The target is a UDP-3-O-[3-hydroxymyristoyl] glucosamine N-acyltransferase non-repeat region domain-containing protein from an Alphaproteobacteria bacterium.

Target sequence: MLQIQGALFSRDGQGRLCIALDDACFARADVVFIDPSSREISALLDGMHIKLGTVTVEMARAFMEHDCVLLTAPHPHGHDLTLVAPVLTIH

Starting antibody Fv, numbered sequentially along each chain: VH: EVQLVESGGGLVQPGGSLRLSCAASGFTISDYLMSWVRQAPGKGLEWVATIIIRVDKKYYLDSVKGRFTISRDSSKNTLYLQMNSLRAEDTAVYYCAPDYKASFLYWGQGTLVTVSS VL: DIQMTQSPSSLSASVGDRVTITCKASQNIDDYLAWYQQKPGKAPKTLIYLANKLQTGVPSRFSGSGSGTDFTLTISSLQPEDFATYFCLQGQSVPYTFGQGTKVEIK

Co-folded model of the target and the binder:
């Protein structure tokens, strides 16, 4: 279960990543970014970058070692949230 | 070392077509967002298009939607911009760049597109 | 669309001067702001990304600050090679938009 700064993550019926912002309708994320130094995580959502908070050193390391990551959190309205997207870092 | 080499620019009449190429080396383009940015002679910079290669998601400047198509050939590590129905206002130097959180990490040298009669 | 307003549009300064260029965004863009340098006839060069992070190979006299809507590029001691036009870019949301540019002339 993952909840970052009040944002919640889910998948649609096509497996595309969705992010619930506040209590709005589900949205689909296109990619998740993890900054290896600050461990800040953010998503690109329909052309918009959204800050999602920070992760532990262990989670950041695990995310950078994979082509994509899976994050699951409960939605306030009863849907499971899942984040699966390519991980991009600055070199 | 990272290199980006744009090509395919030239002189074309209004209504014509061109295909720009951006050959990348030193990194794999499918691991990045890739963008085209243009600059009209003596003018400022203007974002044109971005592709998220891994999910094949594309974004376009409104004035080029329906006329331009961003694409890639991952086996050649090459980004493309197909430009159709060209107009005089499309005259510019076109740059490609990898995009990380809206920061263009590296820039190519650009390729000039001139649209005139 | 997010509008980026740079100031000043141009300035003249002497070698050794501290130079400050500002960008204001029409809405919150968090830290999704980059600074670019462009010399005549050349491709842009990235100076600062994510508001305050220095790109590899960029001299330490360049620094960036700010978040939200108000951002600043500072050159602590202007050098002759810093004659150029400087642009900010917001990348928080598409369409990504550039400021109109600031031309820096060396006296």

Every structure and binding effect described here is predicted by computation, not measured.

The first mutant combines heavy-chain I29F in CDR-H1 with heavy-chain L105I in CDR-H3. Neither original residue keeps up a contact with the target. The pair is predicted to stabilize the complex and is carried into the working design. The new side chains also stay off the target, so contacts do not explain the gain. One or both may help to support the binding loops.

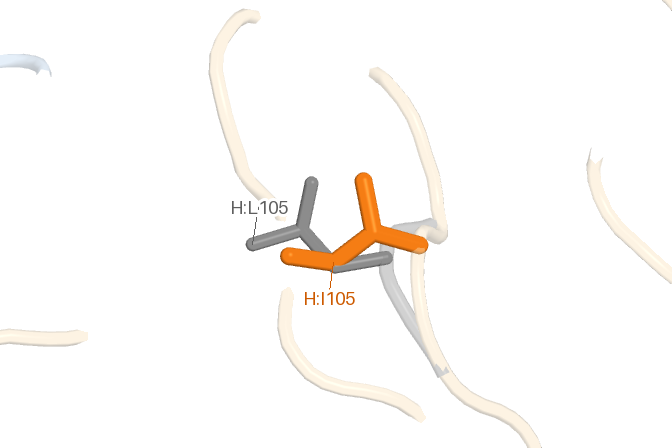
Heavy-chain L105I, with the old binder laid onto the new pose and no target residue near enough to draw; in the close-ups, old side chains are gray, new ones orange and target residues blue. Each close-up shows one of several predicted models, with close polar atoms joined by dashes; the text goes by what most predictions agree on, which may be fewer bonds.

Heavy-chain V55I and K57E both fall in CDR-H2. V55 rests against target P86, while K57 lies along target D30 and forms salt bridges with it and with target D46. These changes are expected to hurt and are dropped. The mutant has no reliable placement on the target. Putting a glutamate beside the aspartates would turn attraction into repulsion, which is the likelier cause, although the larger isoleucine may contribute.

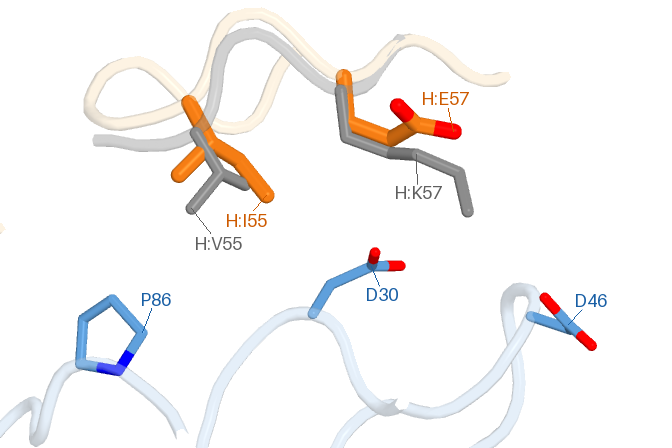
Heavy-chain K57E and V55I, shown with target D30, D46 and P86.

Heavy-chain L33F enlarges a CDR-H1 residue that sits against target F33. The change is predicted to be harmful, so leucine stays. The new ring reaches target V31, L44 and L88 as well as F33, but heavy-chain I52 loses its contacts with target D30 and L44, and heavy-chain Y59 loses its hydrogen bond to the target G47 backbone. The ring seems to gain its hydrophobic contacts by crowding its neighbors out of theirs.

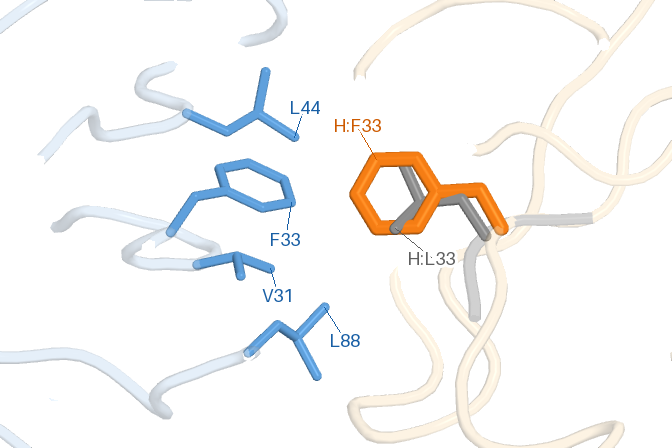
Heavy-chain L33F, shown with target V31, F33, L44 and L88.

The next mutant pairs heavy-chain D31N in CDR-H1 with light-chain G91D in CDR-L3. The original residues only graze the target, at L88 and H49 respectively. Together the changes are predicted to destabilize the complex, and neither is kept. Both contacts remain marginal and heavy-chain Y100 picks up target H91, which leaves the loss unexplained. A charged side chain may be hard to accommodate where there was only a glycine.

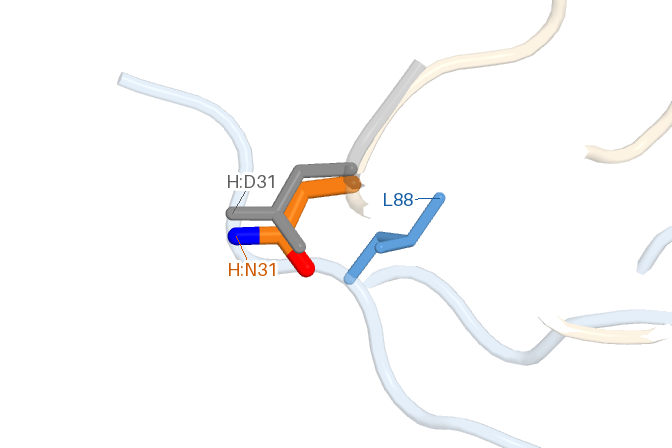
Heavy-chain D31N, shown with target L88.

Heavy-chain Y100T and light-chain V94S put small polar residues into CDR-H3 and CDR-L3. In the working design, Y100 leans on target I90, and V94 both touches target G47 and shares a backbone hydrogen bond with it. This mutant is expected to help and becomes the working design. T100 makes no lasting target contact, and S94 keeps only the backbone bond. Elsewhere, heavy-chain K101 bonds to the target H91 backbone, heavy-chain A102 meets target H49, and light-chain Y96 bonds to the target G47 backbone, while heavy-chain R54 leaves target P86. Less bulk may let the loops settle closer, though neither change can be credited alone.

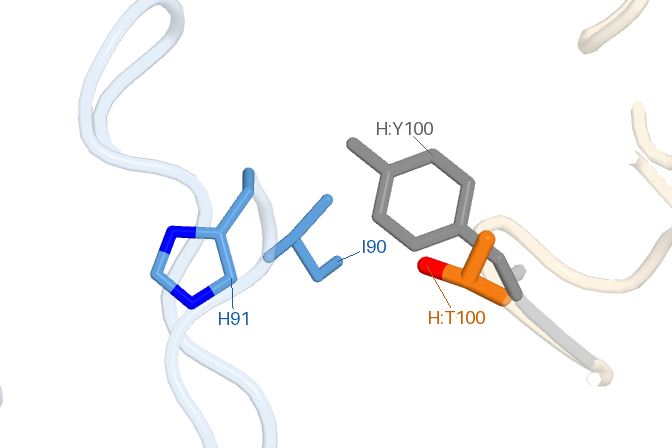
Heavy-chain Y100T, shown with target I90 and H91.

Heavy-chain Y59I and light-chain Y96D replace tyrosines at the target's D46–G47 loop. Y59 lies over those residues and hydrogen-bonds to target D30, and Y96 bonds to the G47 backbone. The prediction is that this strongly destabilizes the complex, and the mutant is set aside. Neither replacement holds a target contact, and the return of heavy-chain R54 to target P86 does not compensate. Both positions probably need the reach and hydrogen bonding of tyrosine, and the aspartate also adds negative charge near an acidic patch.

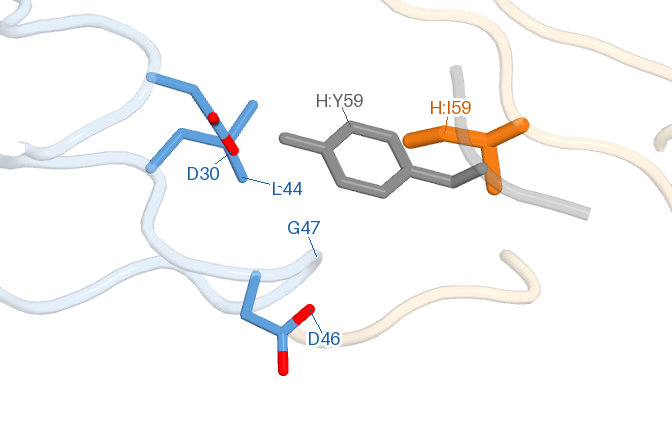
Heavy-chain Y59I, shown with target D30, L44, D46 and G47.

Heavy-chain I52D comes together with light-chain S93W. I52, in CDR-H2, nestles against target D30 and L44, whereas S93, in CDR-L3, just brushes target G47 and M48. The combination is expected to hurt badly and is discarded. No dependable binding arrangement emerges. An aspartate would plausibly be repelled by target D30 and poorly solvated against L44, and the tryptophan may also be too large for its spot.

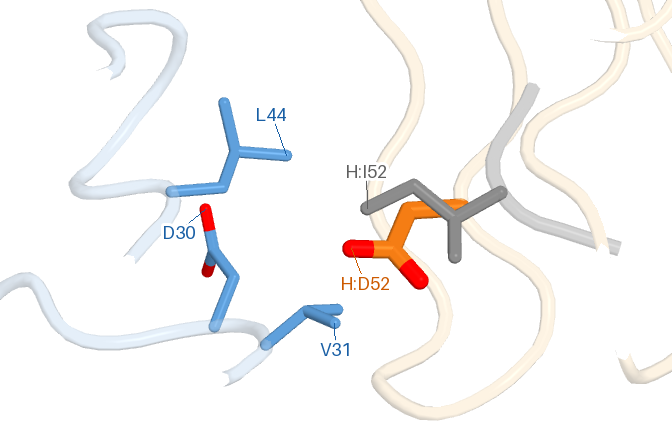
Heavy-chain I52D, shown with target D30, V31 and L44.

Another mutant joins heavy-chain R54L in CDR-H2 to light-chain D31Y in CDR-L1. R54 hydrogen-bonds to the target V87 backbone and lies against target L88, while D31 forms a salt bridge with target K51. The pair is predicted to be very harmful and is not retained. L54 still touches L88 but has no side-chain donor for the backbone bond. Y31 hydrogen-bonds to target E40 and rests on K51. Light-chain D30 takes over the salt bridge, but it and light-chain Y32 no longer lie closely against K51. The lost arginine bond and the rearrangement around K51 could each account for the decline.

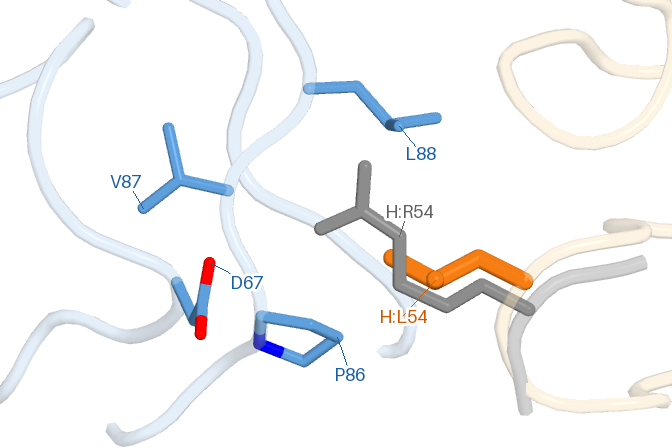
Heavy-chain R54L, shown with target D67, P86, V87 and L88.

Heavy-chain R54Y is combined with light-chain G91V. Again, the arginine starts out engaging target V87 and L88, and the glycine is at the fringe of target H49. A large destabilization is predicted, so the working design stands. Y54 shifts to target P86 without bonding to V87, and V91 still only skims H49. Light-chain K53 gains a salt bridge with target D35, while light-chain D31 ends up near the like charge of target E40. Both mutants lacking R54 lose its backbone bond, which suggests that the bond matters, although each carries a second change.

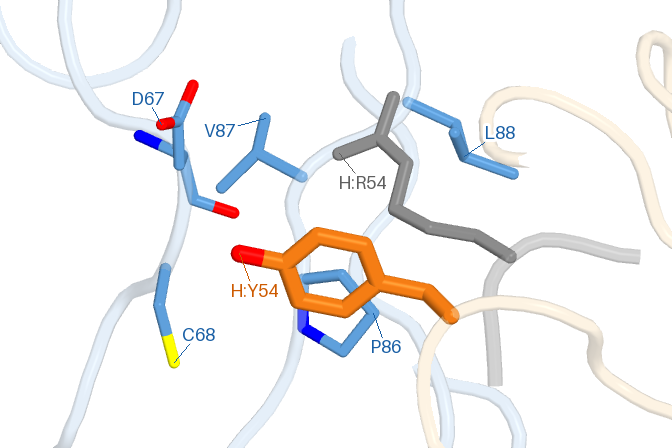
Heavy-chain R54Y, shown with target D67, C68, P86, V87 and L88.

Heavy-chain I52V trims one carbon from the side chain that meets target D30 and L44. The change is predicted to be harmless but brings no clear gain, so isoleucine remains. Valine touches target V31 instead, and light-chain D30 loses its close contact with target K51. A branched aliphatic residue of either size appears to suit this largely hydrophobic spot.

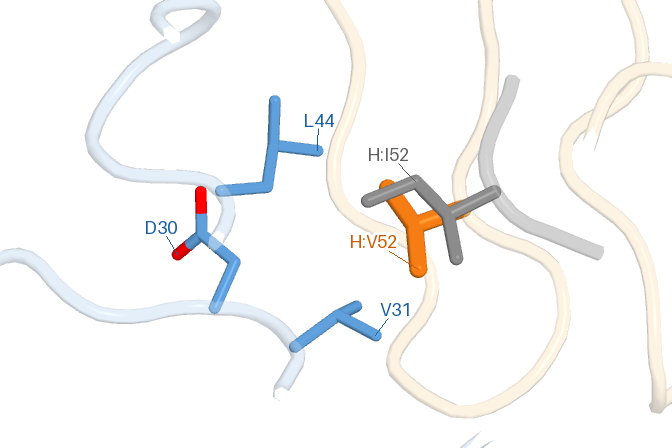
Heavy-chain I52V, shown with target D30, V31 and L44.

Heavy-chain Y59A is paired with light-chain Y32E. Y59 bonds to target D30 and covers target D46 and G47, and Y32, in CDR-L1, lies against target H49 and K51. These changes are expected to hurt severely and are left behind. The mutant cannot be placed on the target with any certainty. Although glutamate might attract K51, it lacks the broad face of an aromatic ring, and alanine is too short to do the work of Y59. Removing tyrosines from separate parts of the interface probably costs too much.

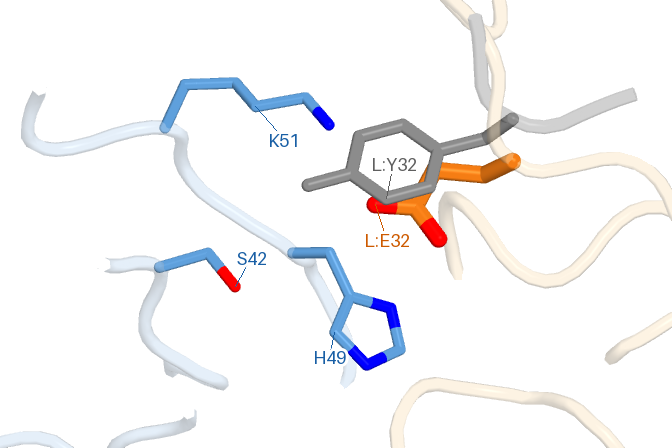
Light-chain Y32E, shown with target S42, H49 and K51.

Heavy-chain K101T shortens a CDR-H3 residue that touches target I90 and hydrogen-bonds to the backbone of H91, the target's last residue. This change is predicted to be helpful and joins the working design. Threonine gives up the bond but keeps the I90 contact. Heavy-chain Y32 now reaches target H91 and heavy-chain R54 regains target P86, while heavy-chain A102 leaves target H49 and light-chain D31 comes near target E40. A compact side chain may fit beside I90 more easily than a long, flexible, charged one.

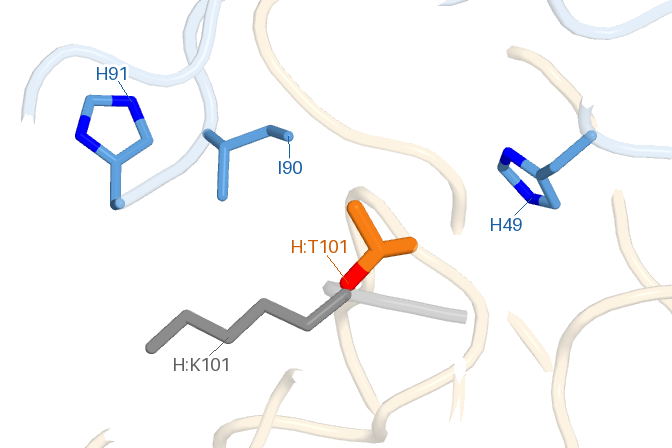
Heavy-chain K101T, shown with target H49, I90 and H91.

Light-chain Q92L alters a CDR-L3 residue that touches target M1 and bonds to the target H49 backbone through both its own backbone and its side chain. The change is expected to hurt, and glutamine is retained. Leucine preserves the backbone pairing and rests against H49, and light-chain S93 gains target M48, but the side-chain bond and the M1 contact disappear. Light-chain K53 also loses the salt bridge to target D35 and hydrogen bond to target S37 that it makes in the working design. Added nonpolar contact, even with light-chain D31 now clear of target E40, apparently cannot repay these polar losses.

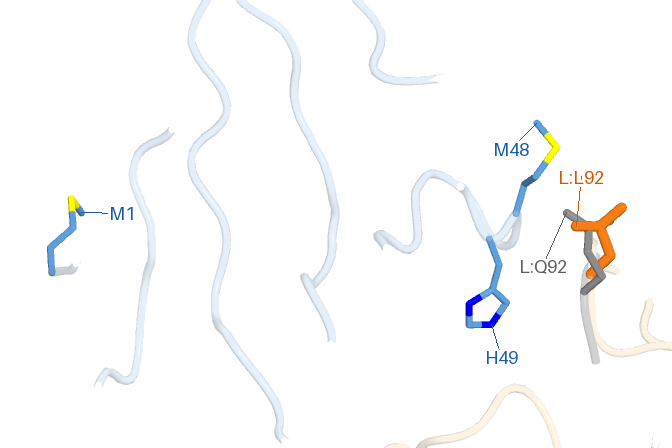
Light-chain Q92L, shown with target M1, M48 and H49.

In the next mutant, heavy-chain T101W accompanies light-chain Y32T. T101 sits against target I90, and Y32 spans target H49 and K51. The pair is predicted to destabilize the complex greatly and is not adopted. Its position on the target is too uncertain to assign contacts. Tryptophan may overfill a site that suits threonine. The same uncertainty arose in the other mutant lacking light-chain Y32, so the missing ring is also a likely factor.

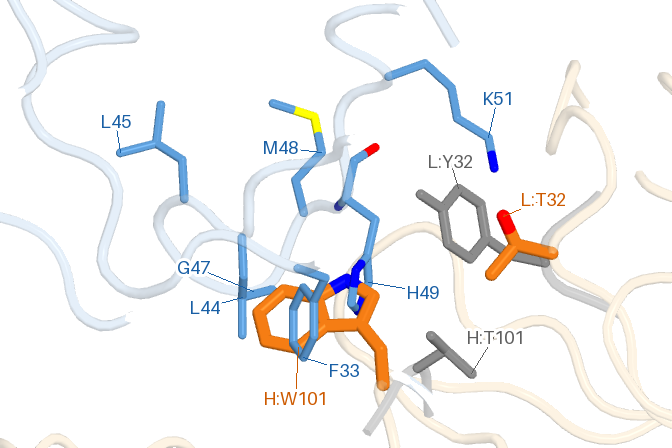
Heavy-chain T101W and light-chain Y32T, laid onto the earlier design's pose and shown with target F33, L44, L45, G47, M48, H49 and K51.

Heavy-chain I52Y is combined with light-chain Y96I. I52 now contacts target D30, V31 and L44, and Y96 hydrogen-bonds to the target G47 backbone. The result is predicted to be very harmful, and the working design is unchanged. Y52 keeps V31 and reaches target L88 but loses D30 and L44. I96 falls out of contact with the target, while heavy-chain A102 returns to target H49. The ring may be too bulky for position 52, and the loss of the Y96 hydroxyl is a plausible cost here, as it was with Y96D.

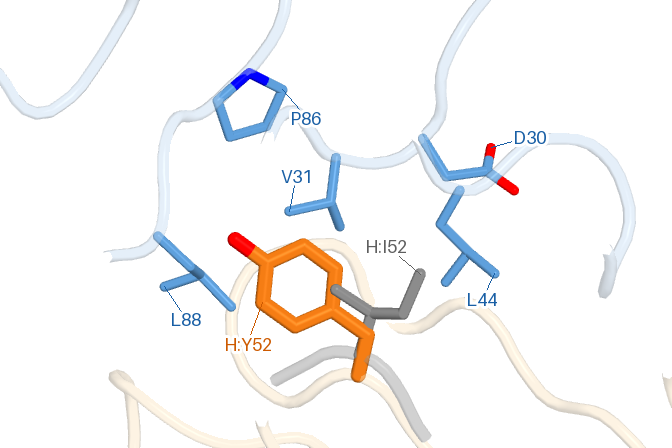
Heavy-chain I52Y, shown with target D30, V31, L44, P86 and L88.

The best design overall carries heavy-chain I29F, Y100T, K101T and L105I, together with light-chain V94S. Its modelled interface is confident, and it is predicted to bind far better than the starting design.

Final sequence: VH: EVQLVESGGGLVQPGGSLRLSCAASGFTFSDYLMSWVRQAPGKGLEWVATIIIRVDKKYYLDSVKGRFTISRDSSKNTLYLQMNSLRAEDTAVYYCAPDTTASFIYWGQGTLVTVSS VL: DIQMTQSPSSLSASVGDRVTITCKASQNIDDYLAWYQQKPGKAPKTLIYLANKLQTGVPSRFSGSGSGTDFTLTISSLQPEDFATYFCLQGQSSPYTFGQGTKVEIK

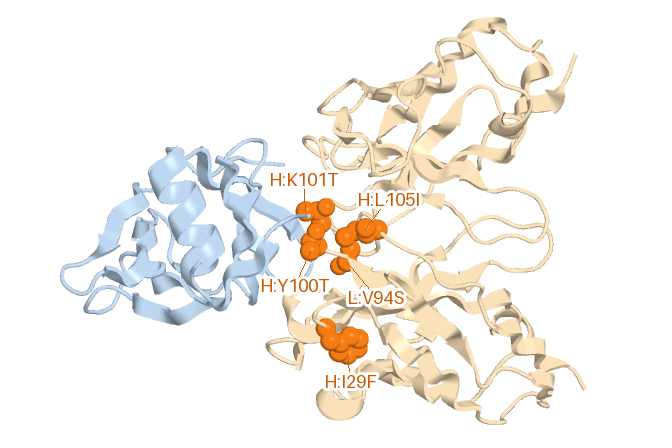
The whole final complex, with the target in pale blue, the binder in pale orange and side chains that differ from the start as orange spheres.

The predictions favor a binder that covers the target's hydrophobic strand residues with modest side chains and hydrogen-bonds to its exposed backbone. Target V31, F33 and L44 suit leucine at heavy-chain 33 and isoleucine or valine at heavy-chain 52. Target D30 and D46 call for a positive charge at heavy-chain 57 and tyrosine at heavy-chain 59. The backbone at target G47, H49 and V87 is served by light-chain Y96 and S94, light-chain Q92 and heavy-chain R54, respectively. Target H49 and K51 favor an aromatic ring at light-chain 32, with light-chain D31 balancing the lysine's charge. Near target I90, compact threonines at heavy-chain 100 and 101 fare well.

The predictions argue against acidic residues facing target D30 and D46, aromatic bulk at heavy-chain 33 or 52, and giving up side chains that bond to the target backbone at G47, H49 or V87. Much of this rests on paired changes, so the clearest evidence is for heavy-chain L33, a small aliphatic residue at heavy-chain 52, heavy-chain T101 and light-chain Q92.